Scientist: The target is a SAM-dependent methyltransferase from Pseudomonadota.

Target sequence: MNKPYSQACENNKEPILHKIKDIFLESTTVWEIGSGTGQHACYFARNLPHLQWQATDLVSNLNGINSWIEASGLENLAQSLALNVSDKQWPGQEIEALFSANTLHIMSWAEVECFFSGMGQYLTQDARVCIYGPFNYHGAYTSPSNESFDQWLKSRDPQSGIRDFEVIEKLAKLVGLSVKDDFAMPANNRLLVLHRS

Starting binder: SDDEPPSAEEKEAIRAFLANLAGQPPEALFRQGEKAYRAVAKLFPPEEVRQFVRVLIDFFQDGSDESEDRLRAMLRRLAR

This is the structural model for those sequences.
């Protein structure tokens, strides 16, 4: 079975690393929601050896992720775990740090609600969360390419799409998370940094 | 929904559409993503569709020359 590949991961991994290295400096374990191909998990575990990196995705994606993990040979990168945000229980508890890239716009709205509700249930006090991807602001797209992407997402699944920052900020607040930073990133993407207080 | 199997004429039209799209500027690749997805979904089995969707999403999320080239290569392969 071939290793899955994403060019977006190759192009965004270094800019993301430069931001998360300080945000997760005092963390021990980072849980990744929606590890996709596994490329981020391998890259970040290699470059942040003080962290244990826990990759997760839907059951159907785990074999691809594990092919990357096995090839990496990294001791701080365990086999991936199944995590569907909609499940009654998540495999992790007392999560002190969480990372998710390019997953929030792929989810249905119901899954977004489960994602934030689950964070409210499973995150520790003072937990740090980083969410990478495109966002809309005040109901407007930040680029024509994001507009085209949103239209395509919704044509395939009408409940998916690029999320409004203000709606996400409100949902985060309901579960005790506040947005501390909102960094501009390449390709008209953002890195949101949220803290549990 | 497009549940009917494609006719021989429709299969040829889909392949011609994919081949033509592979040569278009990137603005057309962005604009025609939905039509391309539906064309691929109608002609190809689910595993091929999933691979196409990954490549297409990657192009939308990244927008680099390399992600564009991978999309074009995929379109040409499926058009054959």
């Amino acid at each position: 079975m071939n290793k899955p590949y994403s060019q977006a991961c190759e192009n965004n991994k270094e800019p993301i690393l430069h931001k998360i290295k300080d945000i997760f400096l005092e963390s021990t374990t980072v849980w990744e929601i929606g590890s996709g191909t596994g490329q981020h998990a391998c890259y970040f575990a290699r470059n942040l050896p003080h962290l244990q990196w826990q990759a997760t995705d839907l059951v159907s994606n785990l074999n691809g992720i594990n092919s990357w993990i096995e090839a990496s040979g990294l001791e701080n990168l365990a086999q991936s775990l199944a995590l569907n945000v909609s499940d009654k229980q998540w495999p992790g508890q007392e999560i002190e740090a969480l990372f998710s890239a390019n997953t929030l716009h792929i989810m249905s709205w119901a899954e977004v609600e489960c994602f934030f509700s689950g964070m409210g249930q499973y995150l520790t006090q003072d937990a740090r969360v980083c969410i990478y991807g495109p966002f809309n602001y005040h109901g407007a797209y930040t680029s024509p390419s994001n507009e085209s992407f949103d239209q395509w997402l919704k044509s395939r699944d009408p409940q998916s799409g690029i999320r409004d920052f203000e709606v996400i900020e409100k949902l985060a607040k309901l579960v005790g998370l506040s947005v501390k930073d909102d960094f501009a990133m390449p390709a008209n993407n953002r890195l949101l940094v949220l803290h549990r207080s | 929904s497009d549940d009917e199997p494609p006719s021989a004429e429709e299969k040829e039209a889909i392949r011609a559409f994919l081949a033509n799209l592979a040569g278009q500027p990137p603005e057309a690749l962005f604009r025609q993503g939905e039509k391309a997805y539906r064309a691929v979904a109608k002609l190809f089995p689910p595993e091929e569709v999933r691979q196409f969707v990954r490549v297409l999403i990657d192009f939308f999320q990244d927008g680099s020359d390399e992600s564009e080239d991978r999309l074009r290569a995929m379109l040409r392969r499926l058009a054959r």

Colleague: Every structure and outcome here is predicted, not measured.

Scientist: Does the first trial, with binder mutations E34->K, V53->S, I57->G and S67->T, compromise binding relative to the start?

Colleague: No, it's a predicted improvement and becomes the running best. In helix 3, S53 trades valine's packing against target W152 for a hydrogen bond to target R156, while G57 largely withdraws from target F149 and W152. K34 and T67 keep their predecessors' contacts. Binder Q61 switches its hydrogen bond from target H105 to N102. The new polar contacts may help, but no mutation is isolated.

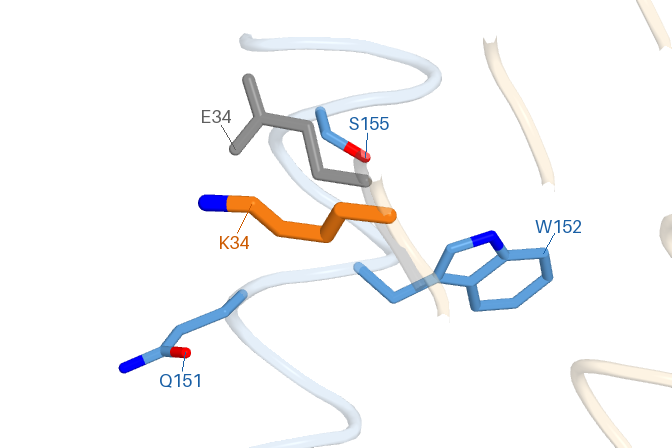
E34->K beside target Q151, W152 and S155, with the old side chain gray, the new orange and target residues blue. Each close-up shows one of several predicted models, with close polar atoms joined by dashes; the text follows the consensus of the predictions, so the two can differ.

Scientist: Would S53->Y, R54->Y and Q61->N, all in helix 3, strengthen the grip?

Colleague: No, the predicted grip is far weaker, with no reliable bound arrangement. Previously, S53 and Q61 hydrogen-bonded to target R156 and N102, and R54 lay against target S6. Tyrosines may crowd the interface, and asparagine may be too short.

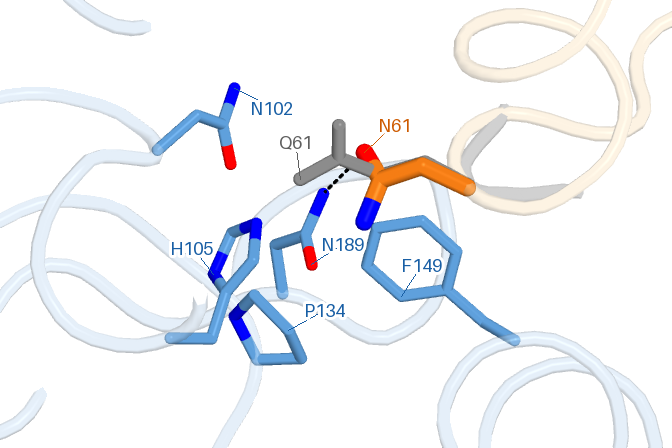
Q61->N with target N102, H105, P134, F149 and N189.

Scientist: Is the N20->E, R38->L and K42->R variant going to bind worse?

Colleague: No, better in the prediction, so all three carry forward. These positions in helices 1 and 2 make no lasting target contact before or after, leaving the gain unexplained.

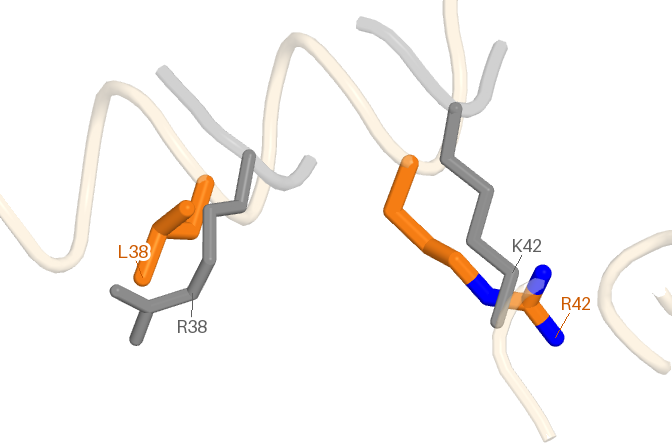
R38->L and K42->R, with no target residue nearby.

Scientist: Do F60->S, D62->H and R70->M compromise binding relative to the running best?

Colleague: Yes, severely in the prediction, and the binder's placement becomes uncertain. In helix 3, F60 nestled against target S148, F149 and W152, and D62 hydrogen-bonded to target N11. R70, in helix 4, met target Y5 and Q7. Serine cannot cover an aromatic patch as phenylalanine does, which is one plausible cost.

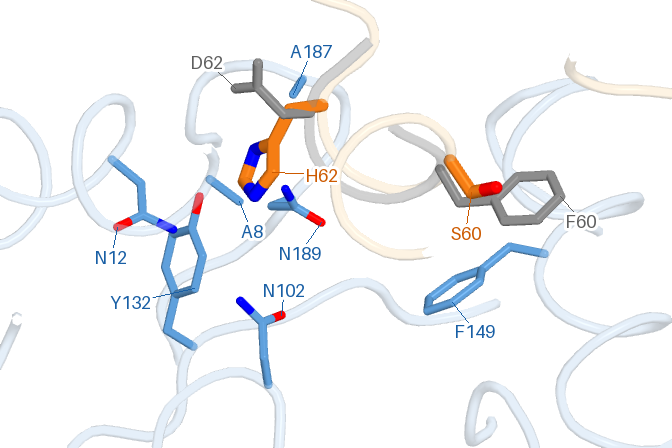
F60->S and D62->H overlaid on the earlier pose, with target residues including A8, N102 and F149.

Scientist: Would E12->A in helix 1 and A39->L in helix 2 tighten the grip?

Colleague: Yes, modelled binding strengthens, and both join the running best. Neither position consistently touches the target. Alanine and leucine suit helices, but the contacts offer no explanation.

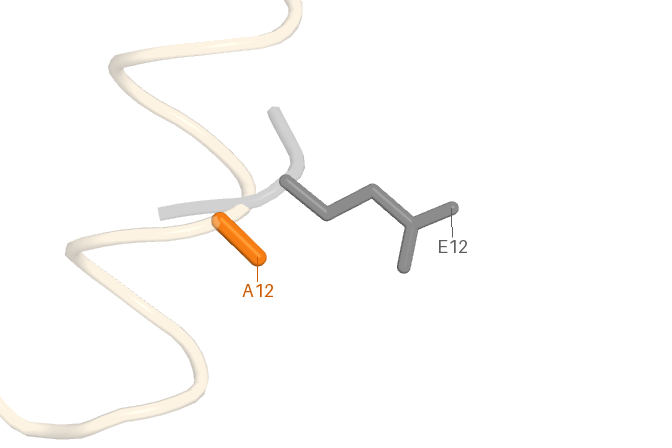
E12->A, with no target residue close enough to draw.

Scientist: Is the variant with F30->K, F60->N, E66->I and R70->K going to bind worse?

Colleague: Yes, it's predicted to be far worse, with no trustworthy pose. F30, in helix 2, rested on target S145, while E66 and R70 met target Q7. Making both phenylalanines polar probably sacrifices hydrophobic packing, particularly where F60 covered the target's aromatic rings.

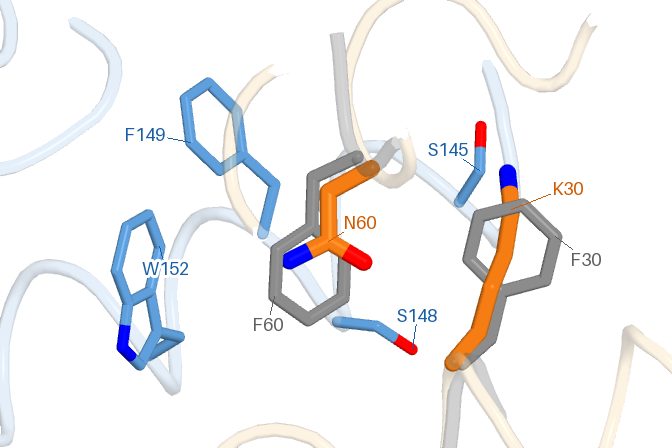
F60->N and F30->K overlaid on the earlier pose, with target S145, S148, F149 and W152.

Scientist: Do K34->R, Y37->F, R54->D and D58->N compromise binding?

Colleague: Yes, predicted binding drops sharply, and the new contacts are uncertain. In helix 2, K34 touched target S155, and Y37 met target W152 and R156. In helix 3, R54 touched target T37, and D58 hydrogen-bonded to target S6 and the Q7 backbone. Aspartate suits the start of a target helix, where backbone amides are exposed, so neutralizing it could contribute.

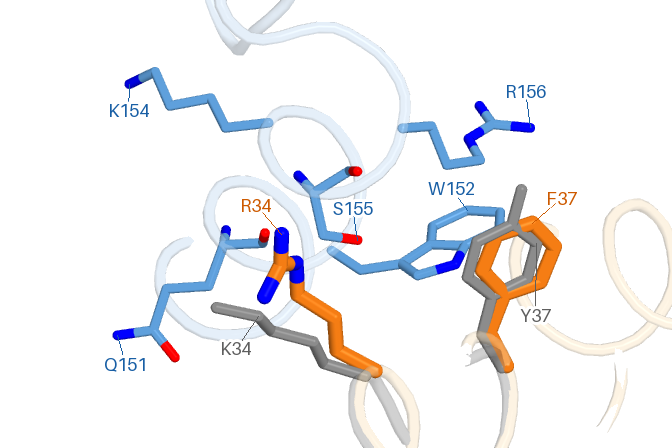
Y37->F and K34->R overlaid on the earlier pose, with target residues including W152, S155 and R156.

Scientist: Would L56->M and S64->T strengthen the grip?

Colleague: No, the computed grip weakens greatly, and no convincing complex emerges. L56, in helix 3, leaned on target W152, and loop residue S64 hydrogen-bonded to target N11. Both mutations are conservative, but methionine's flexibility or threonine's extra methyl may disturb a close fit.

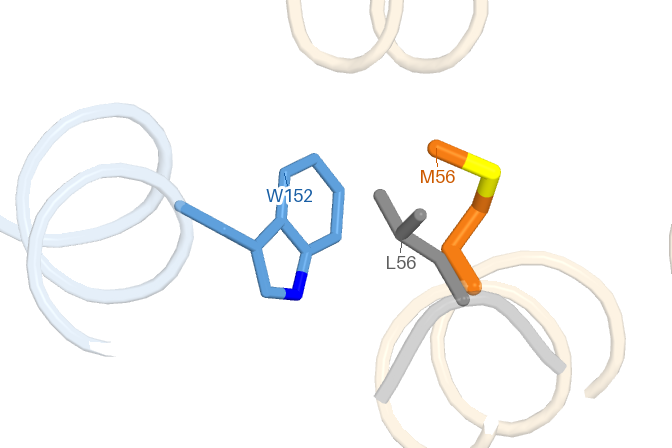
L56->M beside target W152.

Scientist: Is the F30->R, K34->R, E66->D and R70->E variant going to bind worse?

Colleague: Yes, far worse by prediction. R30 leaves target S145 and only grazes S148. D66 keeps target Q7, but E70 loses it. Binder Q61 loses its packing against target N102 and its backbone hydrogen bond to target N189. New hydrogen bonds, from R34 to the target's S155 backbone and from S53 to target R156, apparently cannot compensate.

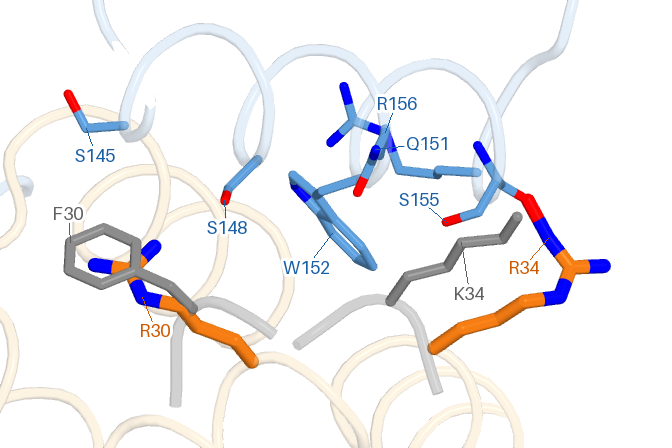
K34->R and F30->R with target residues including S145, S148 and S155.

Scientist: Do F30->R and K34->R compromise binding when combined with L43->F and S53->T?

Colleague: Yes, the predicted loss is again large. R30 only brushes the target, R34 stays against target S155, and F43, in helix 2, remains outside the interface. T53 adds packing against target R156, but Q61 suffers the same losses as before. That casts suspicion on the shared arginine mutations without separating them.

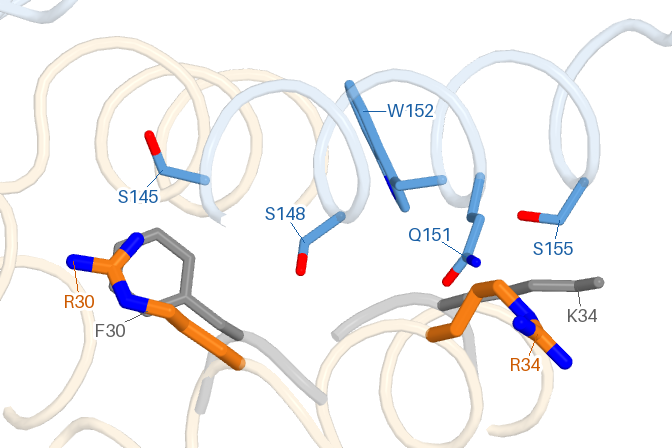
K34->R and F30->R with target S145, S148, Q151, W152 and S155.

Scientist: Would F60->M and E66->D improve the grip?

Colleague: No, they weaken it in the model. M60 retains target S148 and F149 but loses W152, suggesting that a flexible hydrophobic chain cannot replace the broad ring. Binder S53 also leaves W152, and Q61 loses its N102 packing and N189 bond. D66 gains hydrogen bonds to target Q7 and N11, seemingly too little in return.

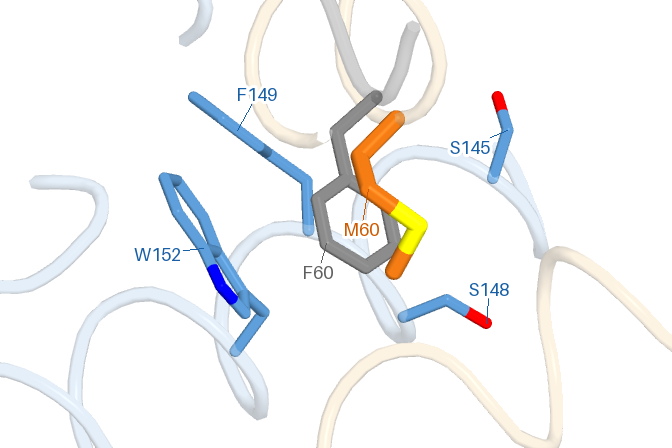
F60->M with target S145, S148, F149 and W152.

Scientist: Is the variant with L38->K, L56->I, Q61->E and E66->I going to bind worse?

Colleague: Yes, it's expected to bind far worse. I56 and I66 still touch target W152 and Q7, respectively, and K38 stays off the interface. E61 keeps its hydrogen bond to target N102 but loses the backbone bond to N189. A negative charge beside target F149 may also be costly to shield from water.

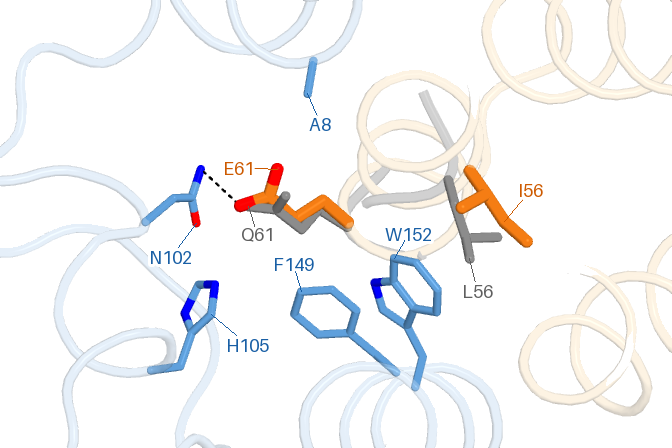
Q61->E and L56->I with target A8, N102, H105, F149 and W152.

Scientist: Do R15->K, R50->E and R80->Q compromise binding relative to the running best?

Colleague: Yes, predicted binding is worse. They sit in helix 1, helix 3 and the tail, all without persistent target contacts. Binder Q61 loses its backbone bond to target N189, though the connection is unclear.

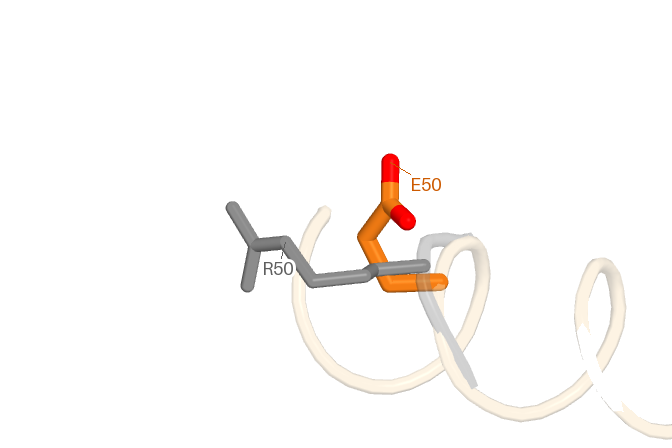
R50->E, with no target residue nearby.

Scientist: Would E20->D and Q61->D strengthen the grip?

Colleague: No, the modelled grip is much weaker. Position 20 remains off the interface. D61 touches target F149 and hydrogen-bonds to N189 but loses N102, while binder S53 and R54 lose packing against target W152 and T37. Like asparagine earlier, aspartate may lack glutamine's reach.

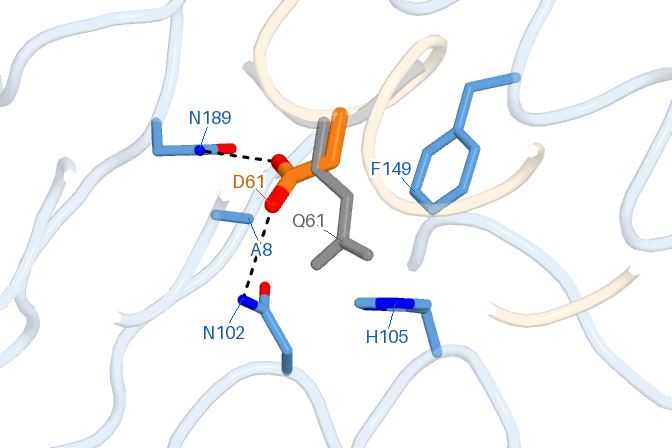
Q61->D with target A8, N102, H105, F149 and N189.

Scientist: Is the A13->G, R15->K and L75->Q variant going to bind worse?

Colleague: Yes, worse in the prediction. None holds a target contact, yet the interface shifts: binder F30 slides from target S145 to S148, and binder Y37 and S53 leave W152, despite new hydrogen bonds to target R156 and Q7. Glycine in helix 1 or a polar replacement for leucine in helix 4 might loosen the fold.

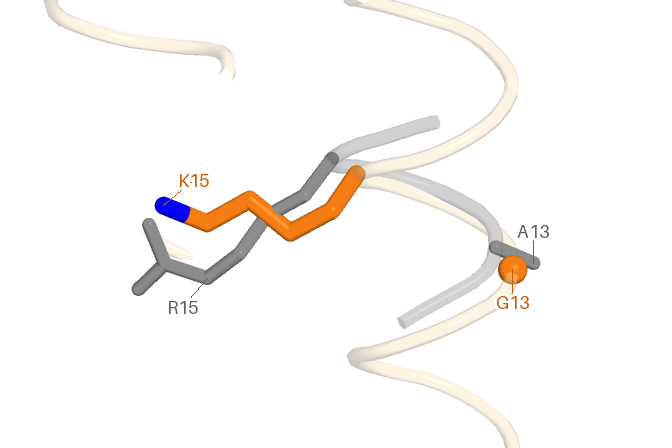
A13->G and R15->K, with the old binder overlaid on the new pose and no target residue nearby.

Scientist: Do A41->K, R50->E and E68->A compromise binding?

Colleague: No, they're a predicted improvement and carry forward. These positions in helices 2, 3 and 4 have no steady partners on the target. Binder K34 gains target Q151 while R54 loses target T37, which doesn't clearly explain the gain. R50->E also appeared in a losing trial, so its own effect is unresolved.

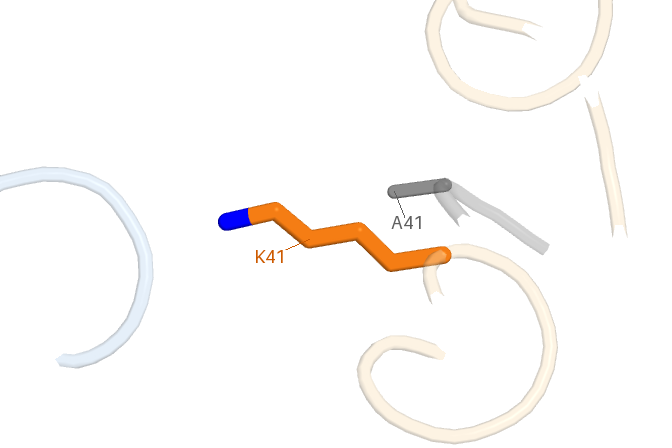
A41->K, with no target residue close enough to draw.

Scientist: Which design is best overall?

Colleague: That last one, predicted to bind far better than the start, with a confidently modelled interface. It carries E12->A, N20->E, E34->K, R38->L, A39->L, A41->K, K42->R, R50->E, V53->S, I57->G, S67->T and E68->A.

Final binder: SDDEPPSAEEKAAIRAFLAELAGQPPEALFRQGKKAYLLVKRLFPPEEVEQFSRVLGDFFQDGSDETADRLRAMLRRLAR

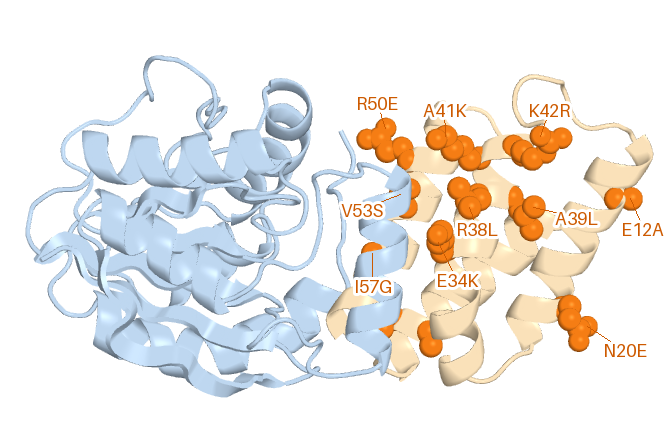
The final complex, with the target pale blue, the binder pale orange and side chains differing from the start as orange spheres.

Scientist: What does this target want from a binder?

Colleague: The predictions favor aromatic and hydrophobic cover around target F149 and W152, from binder F60, L56 and Y37, with F30 against target S145. Alongside, the best design has lysine at 34 and small residues at 53 and 57.

They also favor well-placed polar groups: binder D58 at target S6 and the Q7 backbone, D62 and S64 at target N11, and a long, neutral Q61 among target N102, H105 and N189. Binder E66, T67 and R70 flank target Q7. Positions outside the interface can shift predicted binding either way.

Since mutations come in groups, the warnings are inferences: avoid replacing the rings at 30 and 60, shortening or charging Q61, or trading packing for extra hydrogen bonds. Even conservative interface mutations can carry a large predicted cost.